Notes on a designed binder for a thioredoxin family protein

The target is a thioredoxin family protein from Croceimicrobium, and the binder is a 79-residue miniprotein.

Target sequence: METLEFWYFYQDDCGICHALWPKVEQLLQNKFPHIKVQRLDARQHRELAGQHRMLAVPGLLFFVEGREHFRANGLVTMSELEAKLSPAYEAYFGDLNN

Starting binder sequence: DNFHVVESYVDDDDDDLRYELEYYEDDGLITAGELTIYDGDDDEPIFQIEFLPGVSLDEVEEEAERAVEEIERRLRRAQ

Backbone model:
């Protein structure tokens, strides 16, 4: 299990999910390359979505050491997301000069 | 499966927010559902989410309320 993981729940017929993802992906690739990222089709992962009480898509979850640290829905901005991910990322990967 | 449409307005100082909740349900669980929020009479939604199948009507209503409250917080910050 990775120390920092980010999950993005979506559905194929969810237009907002597809519109938001490129922005999230760009942020993660540019600022947080060492976070393990998973895109999860909620229909193919119904039990997992239920276990984490994911009610709607898009759903964003951030885990630190296997514990949920932060979650968001489609209202999140990239500035808010960066602010929430940065402290943990700096703590674990700050010496890597990313 | 029963199709339902719920339209509601937020009773606040700037009661320009309205939302539509559209869903199909079976035995109190949705099979498909969508929340759409508008800023007043504007035809373009400002927020939209899709509910996962199997979510209860109570959970849908709670999530809709949270989404409306979050949008209200954002509008107050933009002031």
């Amino acid at each position: 299990m990775e120390t920092l993981e980010f999950w993005y729940f979506y559905q194929d017929d969810c237009g907002i999910c597809h519109a938001l993802w490129p922005k999230v992906e760009q942020l993660l690739q540019n600022k947080f390359p060492h976070i393990k990222v998973q895109r999860l089709d909620a229909r193919q992962h119904r039990e997992l979505a239920g276990q984490h009480r994911m009610l709607a898509v898009p759903g964003l979850l951030f885990f630190v050491e296997g514990r949920e640290h932060f979650r968001a829905n489609g209202l999140v901005t990239m500035s808010e997301l960066e602010a929430k991910l940065s402290p943990a990322y700096e703590a674990y990967f700050g010496d890597l000069n990313n | 499966d029963n199709f339902h449409v719920v339209e509601s307005y937020v009773d606040d100082d700037d009661d320009d927010l309205r939302y539509e909740l559209e869903y199909y349900e079976d035995d109190g669980l949705i099979t498909a559902g969508e929340l759409t929020i508008y800023d007043g009479d504007d035809d373009e939604p400002i927020f939209q989410i899709e509910f996962l199948p199997g979510v209860s009507l109570d959970e849908v209503e709670e999530e809709a309320e949270r989404a409306v409250e979050e949008i209200e917080r954002r509008l107050r910050r933009a002031q």

All structures and binding outcomes below were computed by models; none was measured in an experiment.

Step 1. The working design was the starting sequence, and the swaps were Q48Y/E50L, both in the binder's fourth strand. One put an aromatic ring in place of a polar side chain; the other put a greasy side chain in place of an acid. The model could not place this binder reliably on the target, so the old residues had no contacts to describe. Mutant: Q48Y/E50L; classification: predicted affinity-neutral. The working design stayed as it was. The new version had no reliable placement either, so the contacts cannot explain the result.

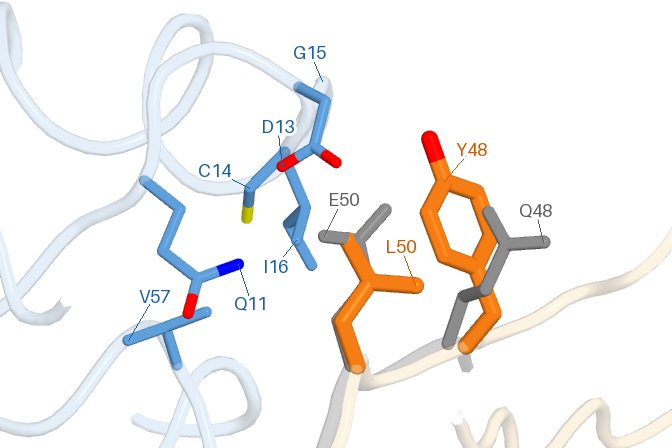
Binder swaps Q48Y and E50L, with old side chains in gray, new ones in orange and target residues Q11, D13, C14, G15, I16 and V57 in blue. Only one of the repeated predictions is pictured each time, with dashes for its possible hydrogen bonds; the discussion ignores those that don't recur across predictions.

Step 2. The next swaps were L52A/V55I. L52 sits in the loop after strand 4, and V55 in strand 5. Again, neither had a dependable contact. Under L52A/V55I, predicted affinity for the target went down, and the swaps were dropped. There was still no clear placement. L52A removed much of a hydrophobic side chain while V55I added a little, so the loss at 52 is the likelier cost, though the pair was not separated.

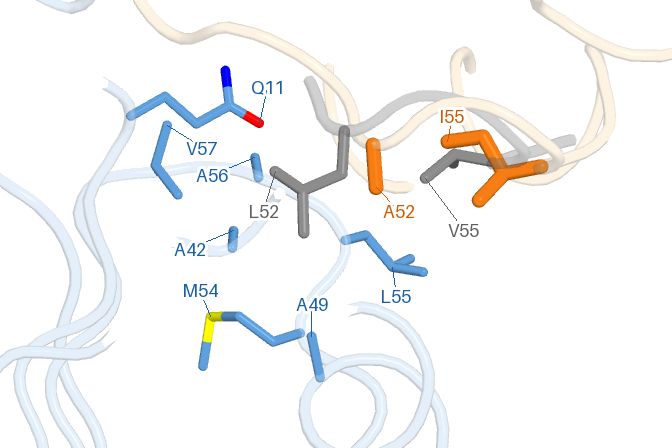
Binder swaps L52A and V55I near target residues Q11, A42, A49, M54, L55, A56 and V57.

Step 3. F47M/E50N returned to strand 4. F47M kept a hydrophobic side chain but lost the ring; E50N removed a negative charge and stayed polar. The old residues had no defined partners. For the binder in complex with the target, the F47M/E50N variant was predicted to be an affinity-neutral change. The working design did not move. With no settled pose before or after, the model offered no structural reason.

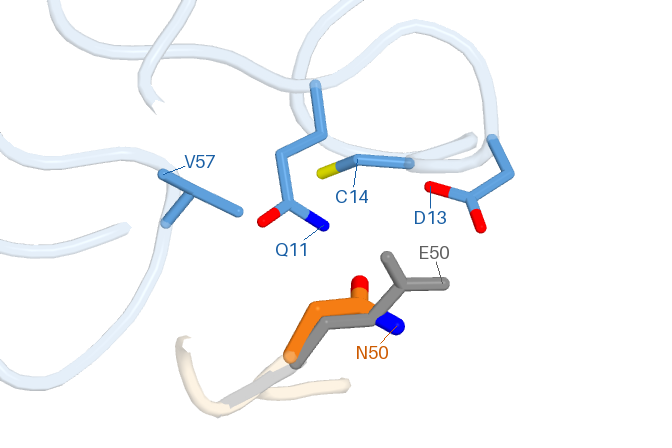
Binder swap E50N near target residues Q11, D13, C14 and V57.

Step 4. Three swaps were made along the binder's helix: E59I/I71L/R74F. Two replaced charged residues with hydrophobic ones, and I71L only reshaped an aliphatic side chain. No old contacts could be assigned. The E59I/I71L/R74F variant showed reduced predicted binding to the target and was not kept. Its placement was also unclear. Losing two charges may have hurt, but nothing here says which swap mattered.

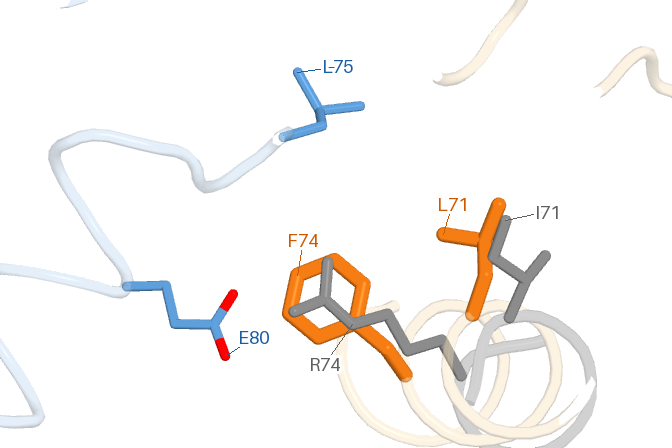
Binder swaps R74F and I71L near target residues L75 and E80, with the old binder laid onto the new pose.

Step 5. F47Y/L52Q combined strand 4 with the loop that follows it. F47Y added a hydroxyl to the ring, while L52Q turned a hydrophobic residue polar. Neither old side chain had a contact that could be trusted. Basically, F47Y/L52Q pushed predicted binding downward, so the working design stayed. No reliable contacts appeared. As with L52A, a hydrophobic side chain had been lost at 52, which is a plausible cost.

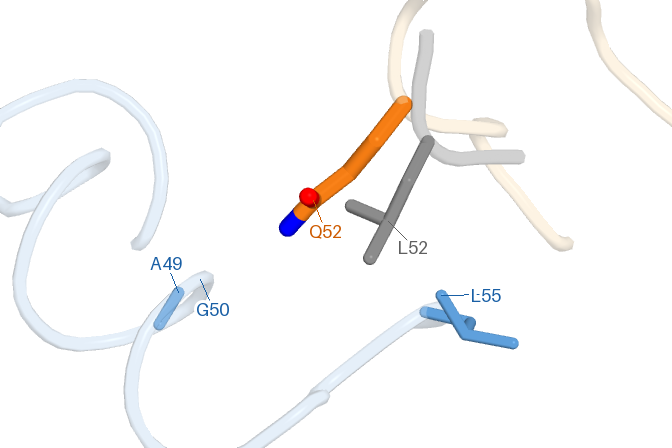
Binder swap L52Q near target residues A49, G50 and L55, with the old binder laid onto the new pose.

Step 6. F47Y was tried again, now with R74Y near the end of the helix, as F47Y/R74Y. R74Y exchanged a positive charge for an aromatic ring. The old residues still had no assigned partners. Relative to the working design, F47Y/R74Y did not alter the predicted association with the target, and it was not carried forward. The pose remained unclear. Since F47Y was tolerated here, L52Q looks the likelier source of the loss in step 5.

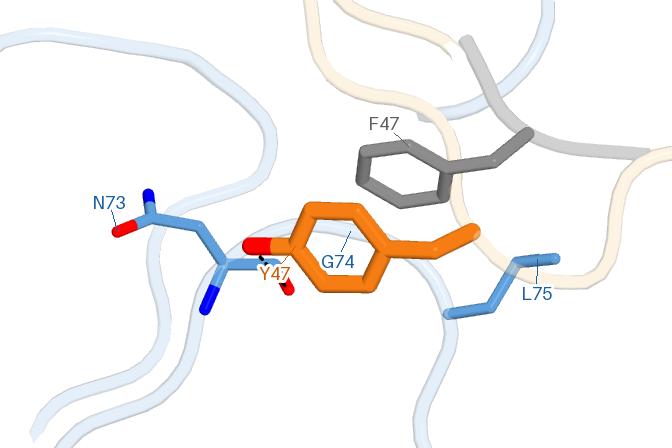
Binder swap F47Y near target residues N73, G74 and L75.

Step 7. F51E/E59W made opposite kinds of change: an aromatic residue in strand 4 became acidic, and an acid in the helix became a large aromatic. There were no old contacts to compare. Mutant: F51E/E59W; classification: predicted affinity-reducing. The working design was unchanged. The variant had no dependable pose, so the cost could not be assigned to either swap.

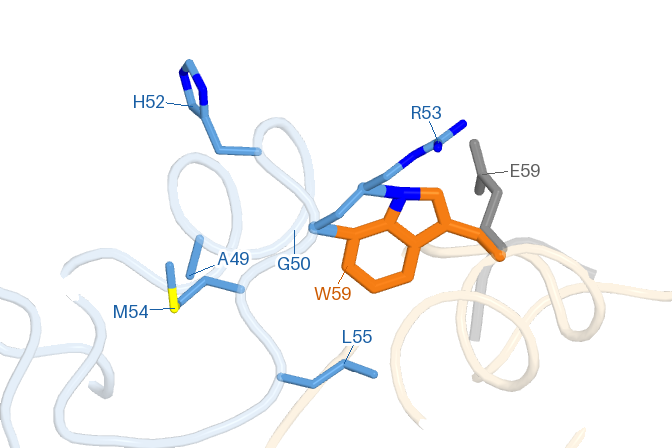
Binder swap E59W near target residues A49, G50, H52, R53, M54 and L55, with the old binder laid onto the new pose.

Step 8. F47N/P53E replaced a ring in strand 4 with a small polar side chain, and a loop proline with an acid. The old F47 and P53 had no reliably modelled contacts. Under F47N/P53E, predicted affinity for the target went up by a large margin, and this became the working design. The binder now had a defined placement. The N47 side chain hydrogen-bonded to the backbone of target N73 and L75 and lay against G74, while E53 formed a salt bridge with target R46. Both swaps gained polar partners that their predecessors could not have matched, but their shares were not separated.

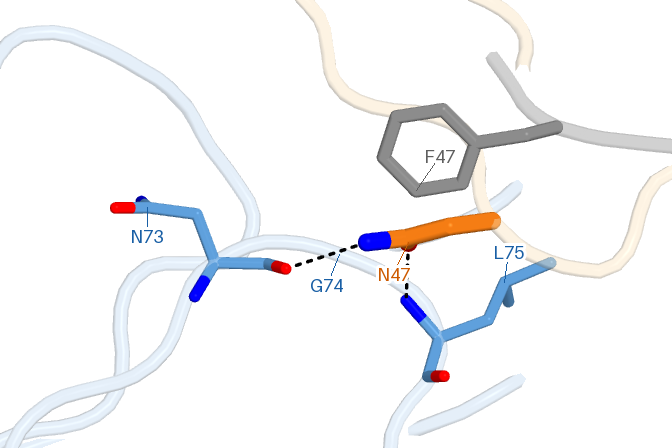
Binder swap F47N near target residues N73, G74 and L75.

Step 9. N47F/E50F/R74K came next. N47 had the contacts just described. E50 touched target C14 and shared a backbone-to-backbone hydrogen bond with V57; R74 lay against target E80 and formed a salt bridge with it. For the binder in complex with the target, the N47F/E50F/R74K variant was predicted to be an affinity-reducing change, and it was dropped. F47 touched G74 and L75 but lost the side-chain hydrogen bonds. F50 kept both of E50's contacts, and K74 kept the salt bridge while adding a hydrogen bond to the backbone of L75. The lost polar bonds at 47 are the likeliest cost, though three swaps came together.

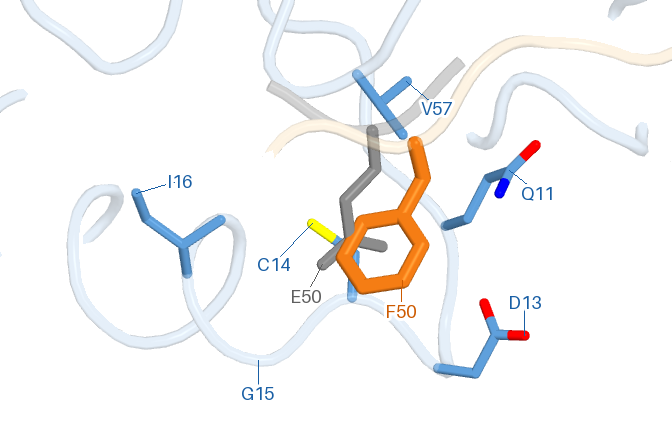
Binder swap E50F near target residues Q11, D13, C14, G15, I16 and V57.

Step 10. Q48R/R74H altered charge at two places. Q48 lay against target I16, and R74 held its salt bridge with E80. The Q48R/R74H variant showed reduced predicted binding to the target, so the working design stayed. R48 kept the I16 contact, but H74 had no lasting contact with the target. Either the new charge beside a hydrophobic residue or the lost salt bridge could have contributed; this pair cannot tell them apart.

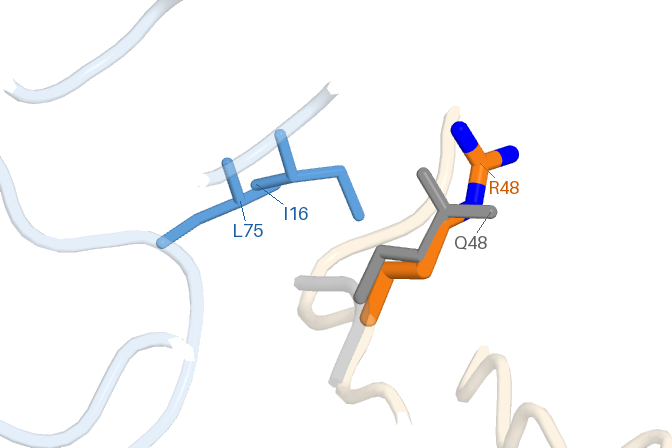
Binder swap Q48R near target residues I16 and L75.

Step 11. I49V/V55Y changed two hydrophobic strand residues. Binder I49 touched target A56 and N73, and binder V55 touched target L55. Basically, I49V/V55Y pushed predicted binding nowhere, and neither swap was adopted. V49 and Y55 kept the same partners. Binder F51 gained a contact with A56, while binder E59 lost one with L55. The likely reason for the tie is that both positions stayed able to make hydrophobic contacts.

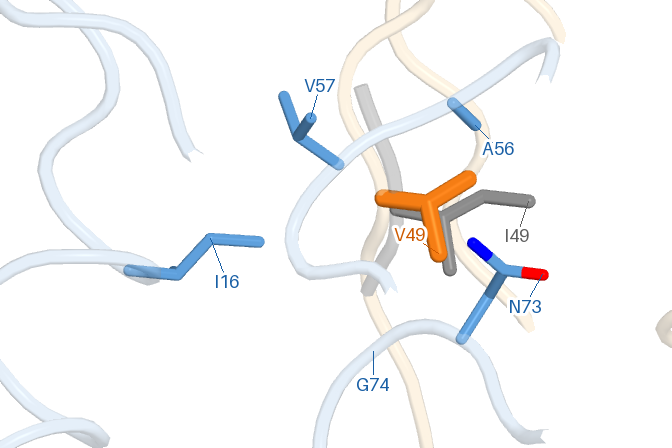
Binder swap I49V near target residues I16, A56, V57, N73 and G74.

Step 12. N47F/S56T restored the ring at 47 and added a methyl group at 56 in strand 5. N47 still held target N73 and L75 through its side chain; S56 had no steady contact. Relative to the working design, N47F/S56T greatly weakened the predicted association with the target, and it was discarded. F47 touched G74 and L75 without the hydrogen bonds, and T56 touched nothing steadily. S56T was a mild change away from any contact, so N47F is the likelier cause, through the same lost polar bonds as in step 9.

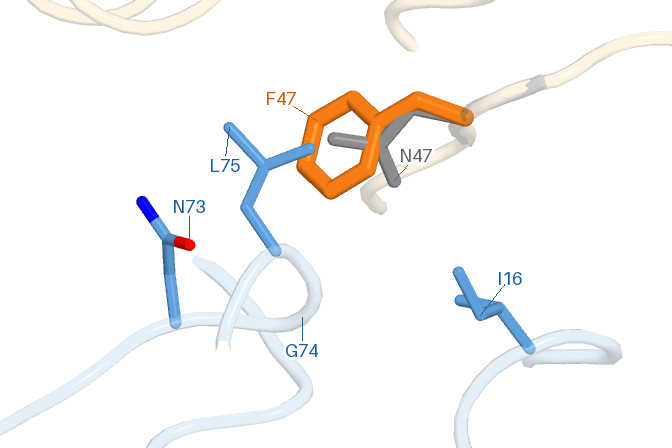
Binder swap N47F near target residues I16, N73, G74 and L75, with the old binder laid onto the new pose.

Step 13. E53M/E59A removed two acids. E53 formed the salt bridge with target R46, and binder E59 lay against target L55. Mutant: E53M/E59A; classification: predicted affinity-reducing. The working design was kept. M53 made only marginal contact with R46, and A59 only marginal contact with L55. An uncharged methionine cannot replace a salt bridge, and alanine offers little surface, so either swap may have contributed.

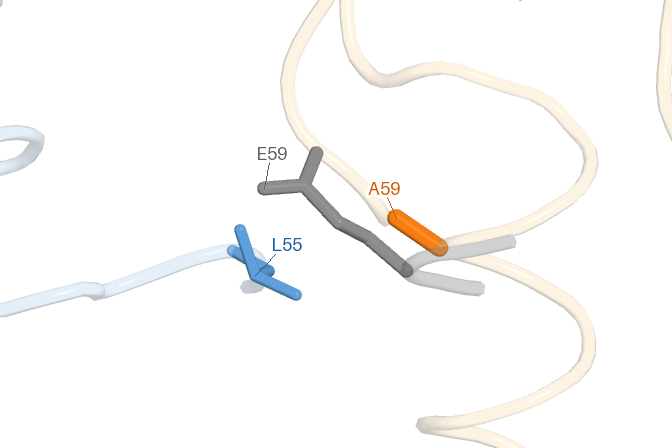
Binder swap E59A near target residue L55.

Step 14. I49L/E63H/R74M mixed a strand swap with two helix swaps. I49 touched target A56 and N73, E63 was only marginally near L55 and N73, and R74 held E80. Under I49L/E63H/R74M, predicted affinity for the target held steady, and the working design stayed. L49 kept both partners, H63 gained contact with N73, and M74 lost the salt bridge. Losing that bridge therefore need not be costly, although the new H63 contact may have compensated.

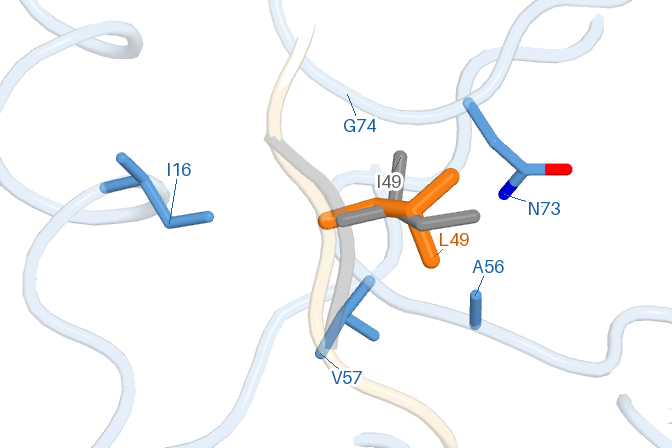
Binder swap I49L near target residues I16, A56, V57, N73 and G74.

Step 15. I46V/E50F/E59D covered both strand and helix. I46 was at the edge of contact with target L75, E50 touched C14 and paired through its backbone with V57, and binder E59 touched target L55. For the binder in complex with the target, the I46V/E50F/E59D variant was predicted to be an affinity-enhancing change, and it became the working design. V46 changed little. F50 kept E50's contacts and added I16, while D59 exchanged the L55 contact for a salt bridge with target R53. The ring's added hydrophobic contact plausibly helped, but the three swaps were not separated.

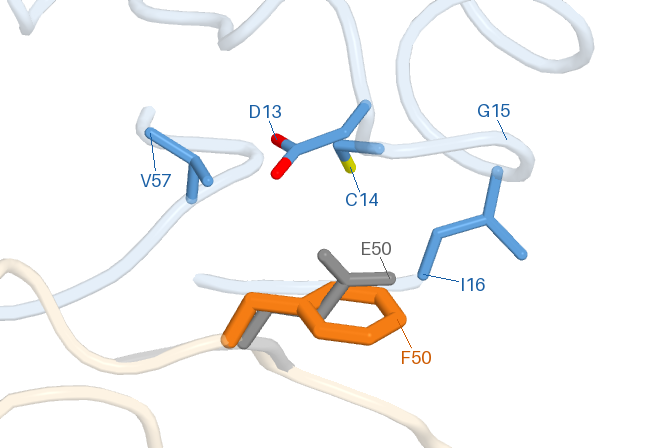
Binder swap E50F near target residues D13, C14, G15, I16 and V57.

Step 16. D11V/I49M paired a loop position with strand 4. D11 had no steady target contact; I49 touched target A56 and N73. The D11V/I49M variant showed improved predicted binding to the target and was carried forward. V11 still had no steady contact, and M49 kept both of I49's partners. Binder F51 also gained a contact with target L55. These small changes do not fully explain the gain or show which swap produced it.

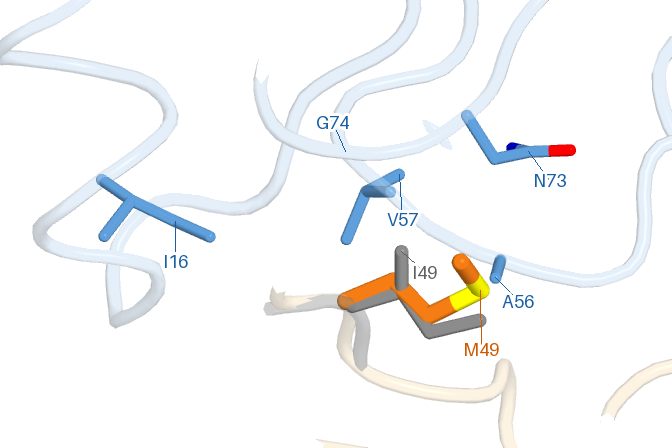
Binder swap I49M near target residues I16, A56, V57, N73 and G74.

The design from step 16 was the overall best, with predicted binding far better than the starting design's.

Final binder sequence: DNFHVVESYVVDDDDDLRYELEYYEDDGLITAGELTIYDGDDDEPVNQMFFLEGVSLDDVEEEAERAVEEIERRLRRAQ

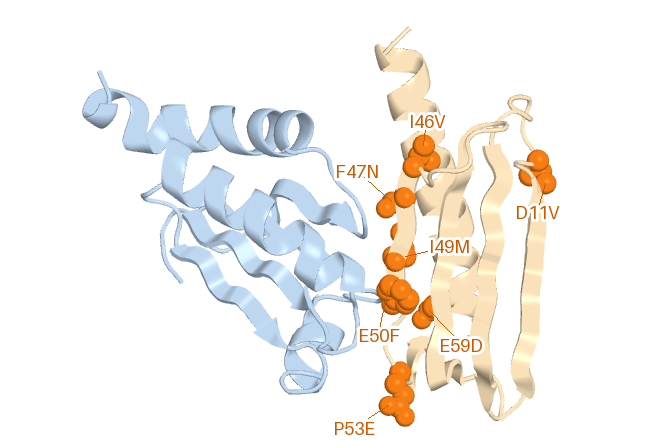
The whole final complex, with the target in pale blue, the binder in pale orange and the side chains that differ from the start as orange spheres.

What this target wants from a binder, as far as the predictions go, is mainly a well-matched strand 4 and the loop after it. At 47 they favor asparagine, small and polar, for the backbone of target N73 and L75; returning to phenylalanine came with a loss both times. At 48, glutamine suits I16, while arginine appeared only in a weaker pair. Position 49 needs a hydrophobic side chain: isoleucine, valine, leucine and methionine all kept A56 and N73, with methionine in the best design. At 50, phenylalanine reaches C14 and I16 while the backbone pairs with V57, but it did not rescue a variant that had lost N47.

Binder F51 and L52 should stay hydrophobic. In the final model F51 meets target L55 and A56, and L52 meets Q11, A42, L55, A56 and V57. Acid at 51, and alanine or glutamine at 52, appeared only in weaker combinations. Binder V55 adds contact with target L55, and tyrosine was tolerated there.

Charge matters around this core, with less certainty. The predictions favor an acid at 53, facing target R46, and at 59, near R53, although neither salt bridge was among the final model's contacts. A positive charge at 74 suits target E80, but is not strictly required. Binder E70 lies near that same E80, a like-charge pairing best avoided; no swap tested it.